# Mutating an antibody Fv against a BrnT family toxin

The target is a bacterial BrnT family toxin: MRVGRKQAPGTLRLRGLDFALVNAIDWDTATYRRRERGGEVRYVSLAMLGDRLHHVVWTPRGRNTRIISMRKANDREIARYEQEQT

The starting Fv, with heavy (HC) and light (LC) chains each numbered sequentially: VH: EVQLVESGGGLVQPGGSLRLSCATSGFTFEDYSMSWVRQPPGKALEWLGFIRREESKDTTEYSASVKGRFSISRDNSQSILYLQMNTLRAEDSATYYCARNPGPPFAFAYWGQGTSVTVSS VL: DIVMTQSPSSLAVSAGEKVTMSCKSSQSLLSSKNTDDALAWYQQKPGQSPKLLIYWISNRDSGVPDRFTGSGSGTDFTLTINGVQAEDLAVYYCKQGYPTTTFGGGTKLELK

Backbone model:
């Protein structure tokens, strides 16, 4: 996914949602796994959004955060997350 | 603009207690975790602990140096962070700062001015 | 626990000189709860609260002069001031971790 790529007017609404989404994610209890592909660093986090654990792929952009993808965590990811909280 | 203002510091005897406040403005306080950091005169910064945002039920974690003696709390309706310090010792003498926990990139960019605590007999 | 060791503890230089200071961690900063990219540097002038200088190892915060550069990886990180000025007199702290955080012991910069 390309930062700042424009496809349609919905891209601007998605960018606004990206800021709200980043602020809603619980980064204080998240896990982090660094991935590097072709010189680009990305992070995979298991993080709470509300009362549901999510799998979040993201990259930093200055003081801001770019969400690349996000989905609900599966059962194995939830188990791993819970083990790491101890 | 984000503002953090600590208060409540002063002179206290060993074994005493003191409650510090951090008044906040310019952001939605309840959406952010908050930290306390102290600095003894002429010494390094020491992170003391943090309190999680309201959605995470205001849970806390502490450094080993203060765990069991200090308690962090927050009033989300008034946007005030608190540090209750009990069983104070001379080594707790320091300037106490509050700081807003960031999300990524995980750097404390917003600090208060600090409030001074002196524990002496 | 991770220990952050800064060296030297102090140094005195003449204006215009290049200064390099070190921050070393006792173990790799990469873990499931941390990232080594979260290494930050803070400047603290006398009587003031800390000011964020460098975040993400090498990114200058807004308003920070380009004479400040950060670098490093793994367990070894450096802050360089290329052409020290009088307003740079301060103690410099590195910091790792989130949300649990460890600061280094500081490097005090003085002008001769």
């Amino acid at each position: 996914m390309r930062v700042g790529r424009k496809q349609a007017p919905g891209t601007l609404r998605l960018r606004g949602l990206d800021f709200a989404l980043v602020n809603a994610i619980d980064w204080d209890t998240a896990t982090y796994r660094r991935r590097e592909r072709g010189g680009e660093v990305r992070y995979v986090s298991l993080a709470m959004l509300g009362d549901r654990l999510h799998h979040v792929v993201w990259t930093p952009r200055g003081r801001n955060t770019r969400i690349i993808s996000m989905r609900k965590a599966n059962d194995r990811e939830i188990a791993r997350y819970e083990q790491e909280q101890t | 603009e984000v503002q953090l203002v600590e208060s409540g510091g002063g002179l206290v005897q060993p074994g005493g207690s003191l409650r510090l406040s951090c008044a906040t403005s310019g952001f939605t306080f309840e959406d952010y975790s908050m930290s306390w950091v102290r600095q003894p005169p002429g010494k390094a910064l020491e992170w003391l602990g943090f309190i999680r945002r309201e959605e995470s039920k205001d849970t806390t974690e502490y450094s080993a140096s203060v765990k069991g003696r200090f308690s962090i709390s927050r009033d989300n309706s008034q946007s005030i962070l608190y540090l209750q310090m009990n069983t104070l010792r001379a080594e707790d003498s320091a300037t106490y700062y509050c700081a807003r926990n960031p999300g990524p990139p995980f750097a404390f960019a917003y600090w208060g001015q600090g409030t001074s605590v002196t524990v002496s007999s | 626990d991770i220990v952050m060791t800064q060296s030297p503890s102090s140094l005195a230089v003449s204006a215009g000189e290049k200064v390099t200071m070190s921050c070393k961690s006792s173990q790799s900063l990469l873990s499931s709860k941390n990232t080594d990219d979260a290494l930050a540097w803070y400047q603290q002038k006398p009587g003031q609260s800390p000011k964020l200088l460098i975040y993400w190892i090498s990114n200058r915060d807004s308003g920070v002069p380009d004479r400040f550069t950060g670098s490093g990886s793994g367990t070894d990180f450096t802050l360089t001031i290329n052409g020290v000025q009088a307003e740079d007199l301060a103690v410099y702290y590195c910091k790792q971790g989130y949300p649990t955080t460890t600061f280094g012991g500081g490097t005090k910069l003085e002008l001769k």

Every structure and binding effect here is computed rather than measured.

## 1. HC 32, HC 106, LC 56

Here is the call for Y to Q at HC position 32, F to M at HC 106 and W to K at LC 56: predicted binding is down. The mutant cannot be docked with confidence. HC Y32 only grazes the target in the parent, but HC F106 (CDR-H3) and LC W56 (CDR-L2) together cover target Y32, Y43, W58 and P60. Flexible side chains may suit that aromatic surface less well than rings.

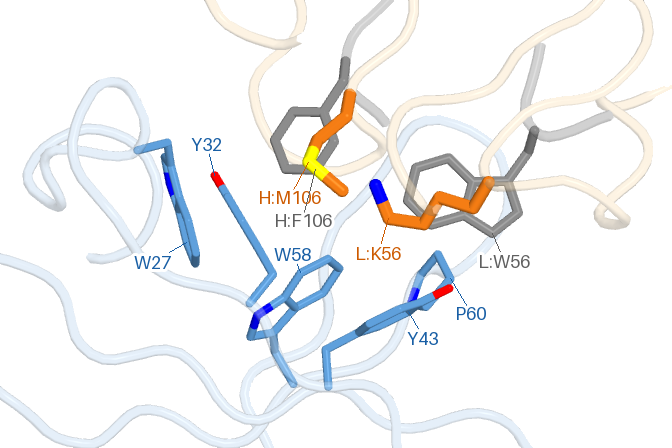
LC W to K at 56 and HC F to M at 106 near target Y32, Y43 and W58, with old side chains gray, new ones orange and target residues blue. Each close-up shows one of several predicted models, with close polar atoms joined by dashes; some don't hold up in repeat predictions, and the text doesn't count them.

## 2. HC 101, LC 33

Changing N to V at HC 101 and K to R at LC 33 is a probable wash for binding. Position 101, in CDR-H3, hardly engages the target either way. In CDR-L1, the lysine's hydrogen bond and packing with target E84 give way to arginine resting on Q85. The parent stays.

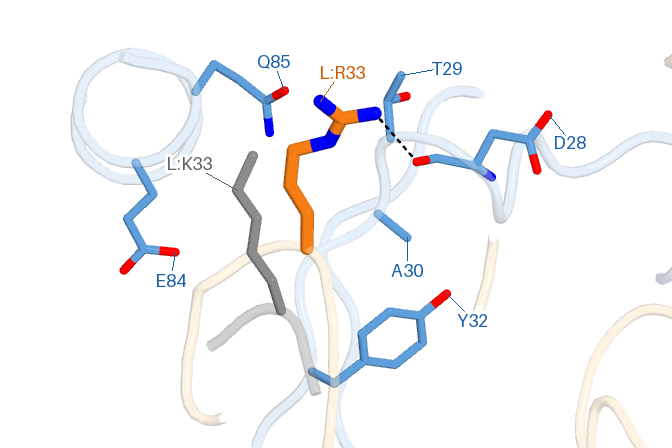
LC K to R at 33, with target E84 and Q85.

## 3. HC 55, LC 98

It would seem that E to K at HC 55 and Y to Q at LC 98 leave predicted affinity where it was. Position 55 (CDR-H2) loses a hydrogen bond to the target G50 backbone. Position 98 (CDR-L3) swaps its hold on target D28 for a hydrogen bond to Y32, which may compensate. Neither mutation is kept.

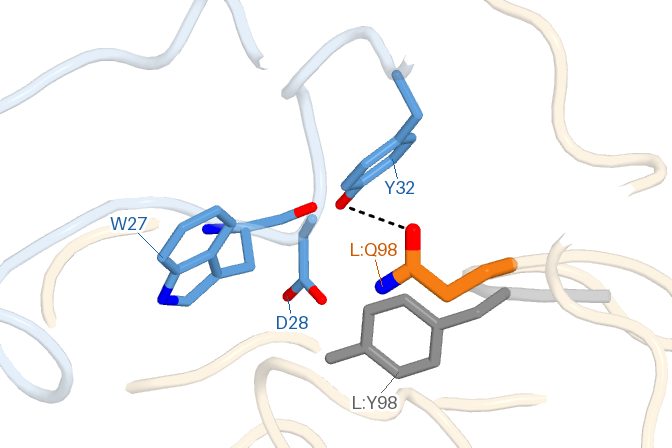
LC Y to Q at 98, with target W27, D28 and Y32.

## 4. HC 55, LC 32, LC 61

With E to L at HC 55, S to G at LC 32 and D to S at LC 61, the binder is predicted to match the parent, which stays. Hydrogen bonds to target G50, Y32 and E84 disappear, along with the salt bridge from LC D61 (CDR-L2) to target R63. The contacts do not explain why this costs so little.

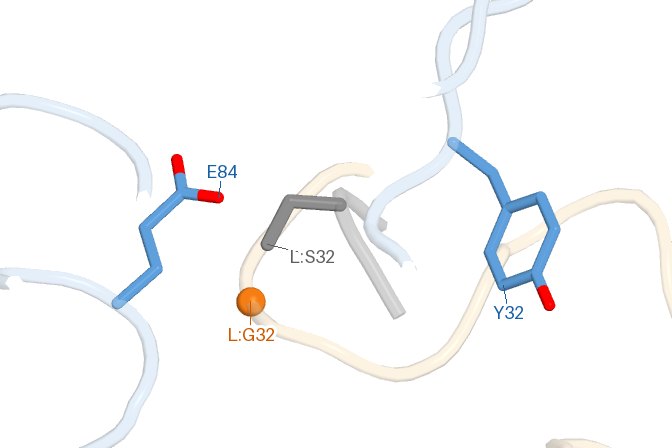
LC S to G at 32, with target Y32 and E84.

## 5. HC 50, LC 98

The prediction for F to R at HC 50 and Y to T at LC 98 is flat binding. The CDR-H2 arginine still lies against target D28 and adds a salt bridge, while the short threonine loses the tyrosine's grip on that same aspartate. The two effects may cancel, and the parent stands.

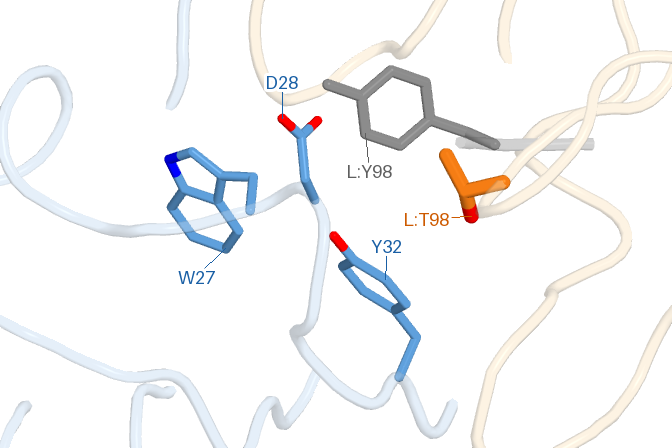
LC Y to T at 98, with target W27, D28 and Y32.

## 6. LC 34, LC 61, LC 99

Three LC mutations, N to D at 34, D to Y at 61 and P to N at 99, probably impair binding. No reliable pose emerges. In the parent, these positions respectively brush target Y32, pair with R63 and lean on D28. Removing proline could loosen CDR-L3, but the cause is unresolved.

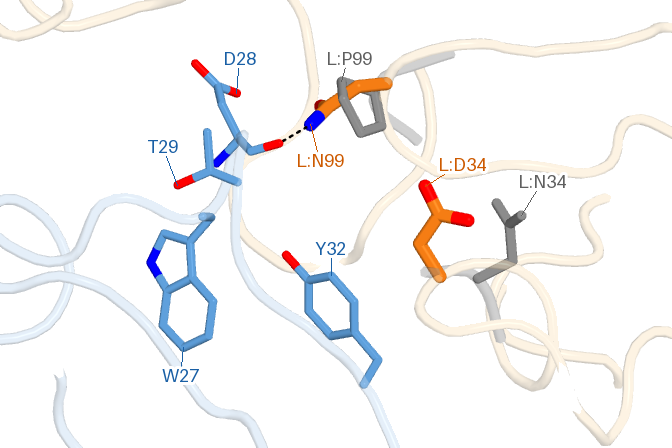
LC P to N at 99 and N to D at 34, with target D28 and Y32.

## 7. HC 104, LC 37

Modelled affinity seems unchanged by P to E at HC 104 and D to V at LC 37. The pose shifts. In CDR-H3, the proline's packing on target W27, W58 and T65 becomes a hydrogen bond to T65. In CDR-L1, valine gives up a salt bridge to target R34 but nestles against Y32, Y43 and W58. Nonpolar contact gained on one chain may offset that lost on the other. The parent stays.

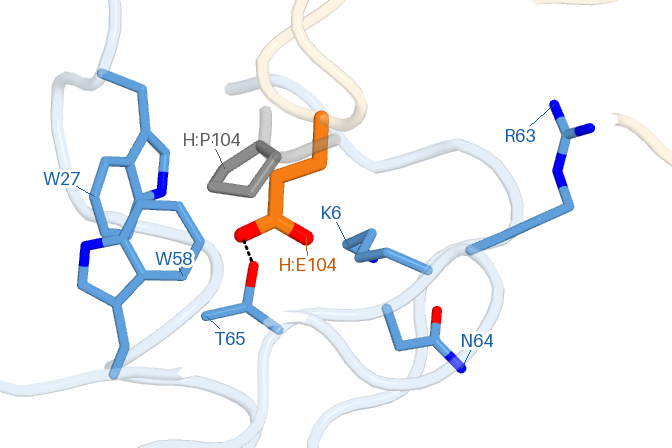
HC P to E at 104, with target W27, W58 and T65.

## 8. HC 109, LC 36

With A to D at HC 109 and D to A at LC 36, the binder is predicted to outbind the parent by a wide margin. The CDR-H3 alanine scarcely reached target R63, whereas aspartate forms a salt bridge with it, possibly also offsetting the nearby positive charge of HC R100. LC 36, in CDR-L1, loses only a faint contact with target R34.

The salt bridge is a tempting explanation, though neither mutation is tested alone. This mutant becomes the parent.

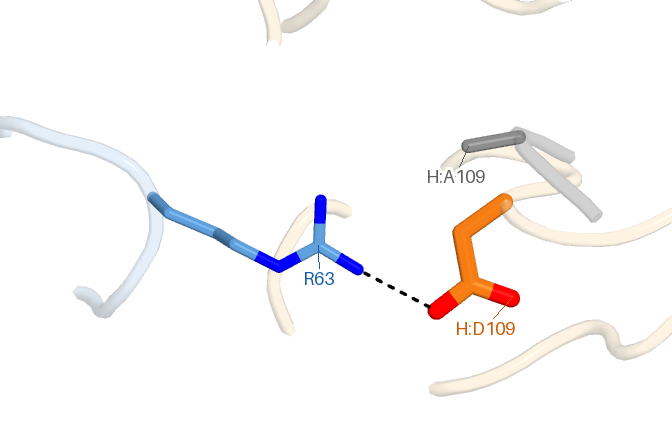
HC A to D at 109, with target R63.

## 9. LC 32, LC 98

The call for S to T at LC 32 and Y to H at LC 98: predicted binding is sharply down. Threonine loses the serine's backbone hydrogen bond with target Y32. Histidine hydrogen-bonds to target D28 but forfeits the tyrosine's packing on W27 and D28. Both positions tolerated other mutations in the earlier parent, so lost contacts alone may not explain the drop.

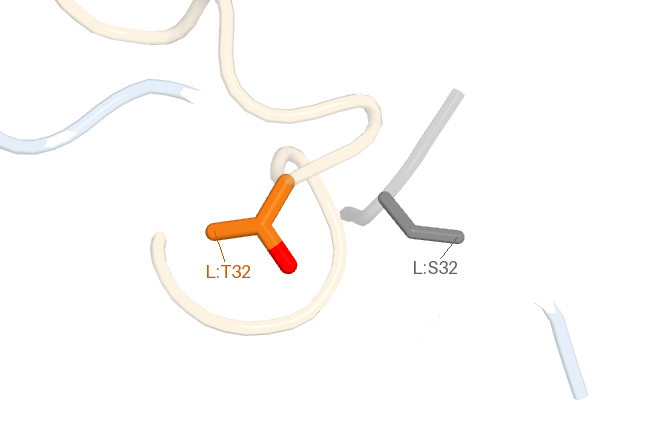
LC S to T at 32, with the old binder laid onto the new pose and no target residue close enough to draw.

## 10. LC 30, LC 36, LC 59

Changing L to S at LC 30, A to D at LC 36 and N to T at LC 59 is a probable setback for binding. Positions 30 (CDR-L1) and 59 (CDR-L2) lose glancing contacts with target R34 and P60, and the restored aspartate finds no stable partner. HC P104 also slips off target V22. These small changes leave the cause unclear.

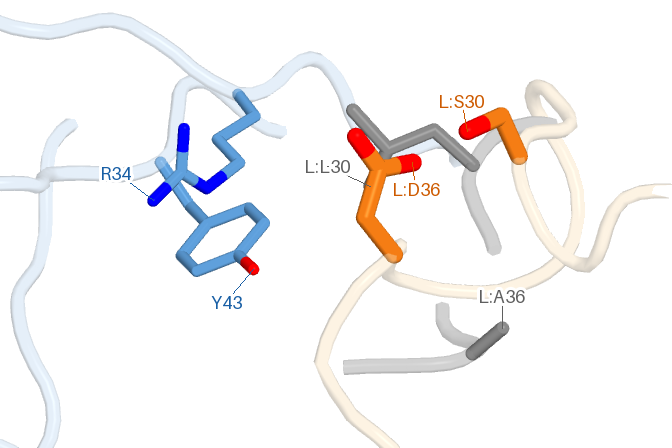
LC L to S at 30 and A to D at 36, with target R34 and Y43.

## 11. LC 31, LC 37

It would seem that S to D at LC 31 and D to E at LC 37, both in CDR-L1, leave predicted affinity lower. The longer glutamate keeps the salt bridge to target R34 and the hydrogen bond to Y43, but no longer packs against that ring. Position 31 loses a light touch on target Y32, so its new charge may simply go unpaired.

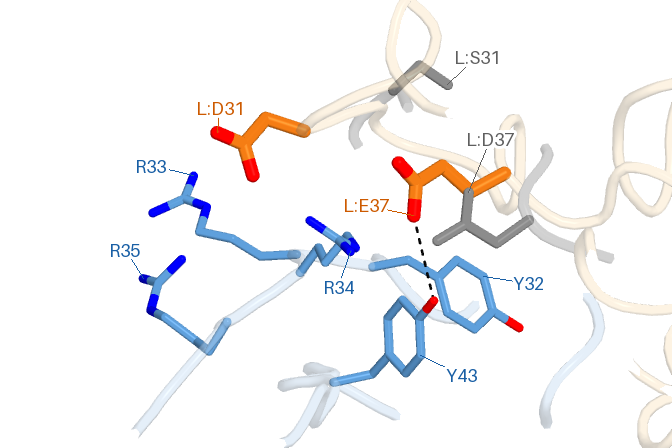
LC D to E at 37 and S to D at 31, with target Y32, R34 and Y43.

## 12. HC 53, HC 55

With R to K at HC 53 and E to D at HC 55, the binder is expected to bind less well than the parent. The CDR-H2 arginine engages the backbone of target N23 and A24, plus D26 and D28. Lysine, with fewer hydrogen-bond donors, keeps only N23. That loss plausibly outweighs any relief as position 55 withdraws its negative charge from target D26.

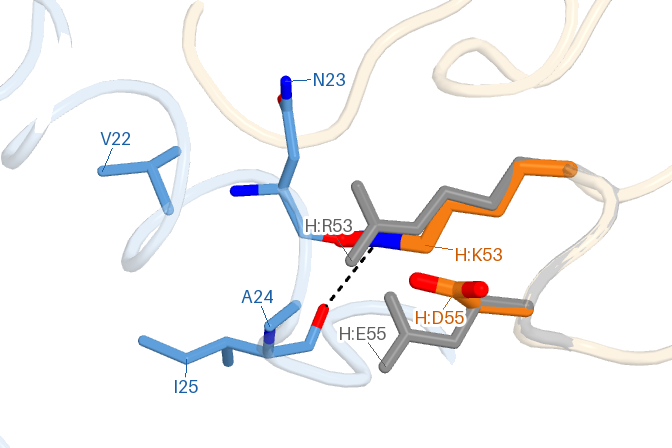
HC R to K at 53 and E to D at 55 near target N23 and A24, with the old binder laid onto the new pose.

## 13. HC 55, HC 103, LC 35

Here is the call for E to L at HC 55, G to L at HC 103 and T to Q at LC 35: predicted binding is far up. HC L55 packs on target D26, replacing a like-charge encounter. In CDR-H3, where glycine only skimmed target W27, leucine covers V22, N23 and W27 and makes a backbone hydrogen bond to T65. In CDR-L1, position 35 moves from leaning on target Y32 to pairing with its backbone and packing on R33.

The pose shifts, bringing HC P104 onto target Y32 and W58. Better nonpolar coverage and less repulsion probably both help, but credit cannot be divided, and L55 also appeared in the neutral mutant 4. All three mutations enter the new parent.

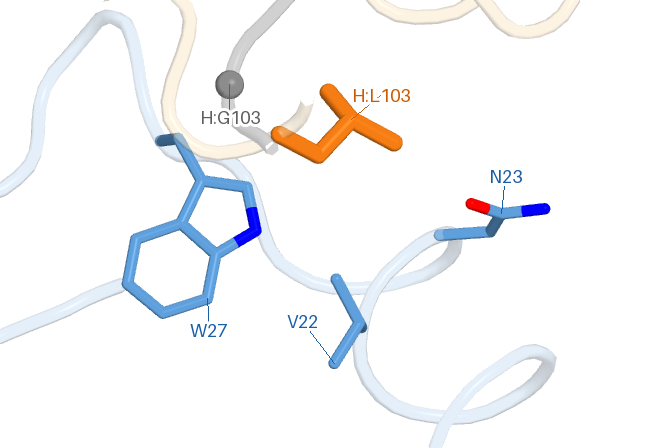
HC G to L at 103, with target V22, N23 and W27.

## 14. LC 32, LC 33

Changing S to G at LC 32 and K to R at LC 33 is a probable wash for binding. Position 32 remains marginal. Arginine keeps the lysine's contacts with target T31 and Y32 and adds D28, T29 and R33. More contacts evidently need not mean better predicted binding, and the parent stays.

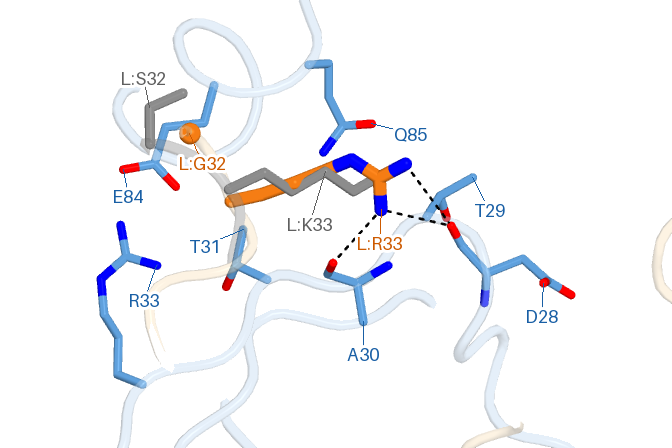
LC K to R at 33 and S to G at 32, with target D28, T31 and R33.

## 15. HC 55, HC 109, LC 61

Predicted affinity looks far lower after L to A at HC 55, D to Y at HC 109 and D to P at LC 61. Alanine no longer reaches target D26. Tyrosine still lies against target R63 and hydrogen-bonds to the G62 backbone, but proline abolishes the LC salt bridge to R63, and HC Y110 lets go too. Stripping both acids from around that arginine is a likely contributor.

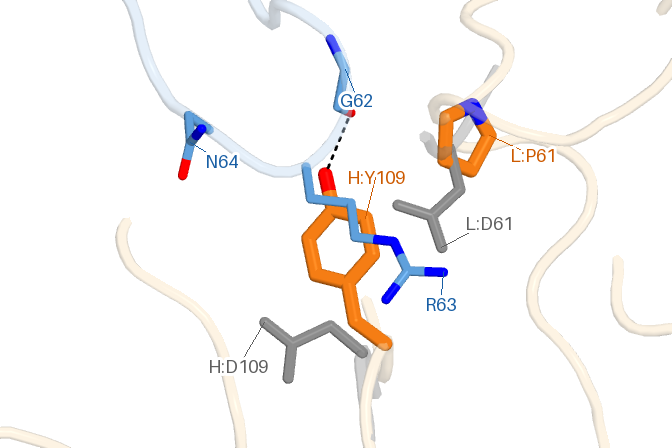
HC D to Y at 109 and LC D to P at 61, with target G62 and R63.

## 16. HC 55, HC 56, LC 59

With L to D at HC 55, S to K at HC 56 and N to E at LC 59, the binder is predicted to fall far behind the parent. Position 55 stops packing on target D26, and an acid may be unwelcome there. HC K56 trades a hydrogen bond to target D28 for a salt bridge to D26. LC E59 keeps target P60 but loses the hydrogen bond to the G62 backbone, perhaps because glutamate lacks asparagine's donor group.

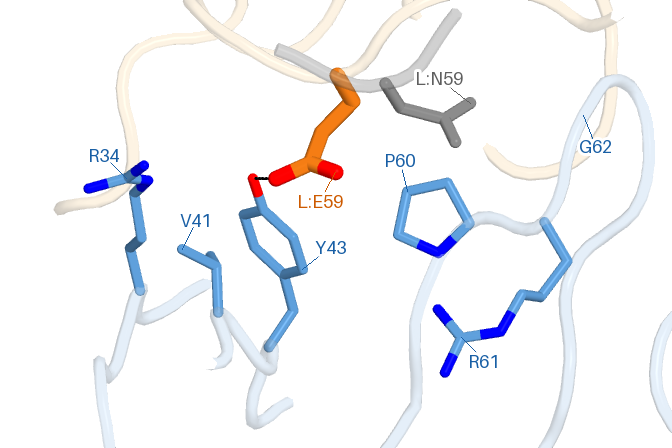
LC N to E at 59, with target P60 and G62.

## The resulting design and the target's preferences

Mutant 13 is the best design, with a confidently modelled interface and far stronger predicted binding than the start. It carries HC L55, L103 and D109, and LC Q35 and A36.

Its sequence is: VH: EVQLVESGGGLVQPGGSLRLSCATSGFTFEDYSMSWVRQPPGKALEWLGFIRRELSKDTTEYSASVKGRFSISRDNSQSILYLQMNTLRAEDSATYYCARNPLPPFAFDYWGQGTSVTVSS VL: DIVMTQSPSSLAVSAGEKVTMSCKSSQSLLSSKNQADALAWYQQKPGQSPKLLIYWISNRDSGVPDRFTGSGSGTDFTLTINGVQAEDLAVYYCKQGYPTTTFGGGTKLELK

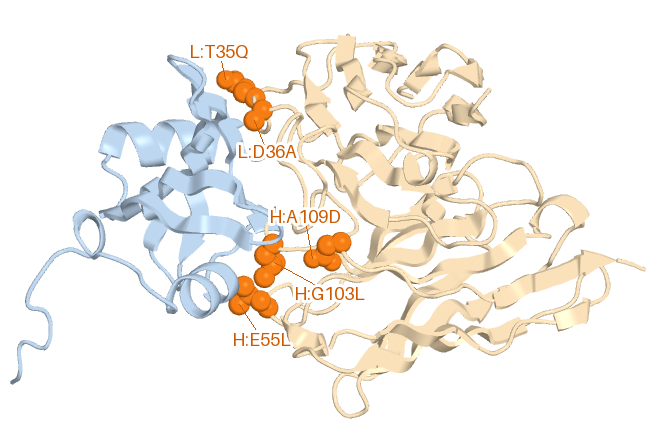
The whole final complex, with the target pale blue, the binder pale orange and mutated side chains as orange spheres.

The predictions favor nonpolar cover for target V22, W27, Y32, Y43, W58 and P60, supplied by leucine at HC 103, proline at HC 104 and aromatic rings at HC 106 and LC 56. Around target R63, they favor aspartates at HC 109 and LC 61, supported by HC Y110.

Near target D26 and D28, the preferred arrangement has arginines at HC 52 and 53, leucine at HC 55 and serine at HC 56. Backbone hydrogen bonds complete the fit: HC R53 to target N23 and I25, LC K33 and Q35 to Y32, and LC N59 to G62.

The predictions argue against an acid at HC 55, lysine at HC 53, replacing both central rings, removing both acids near target R63, and pairing LC T32 with H98. Because every mutant combines several mutations, these preferences are firmer for the combinations than for any single residue.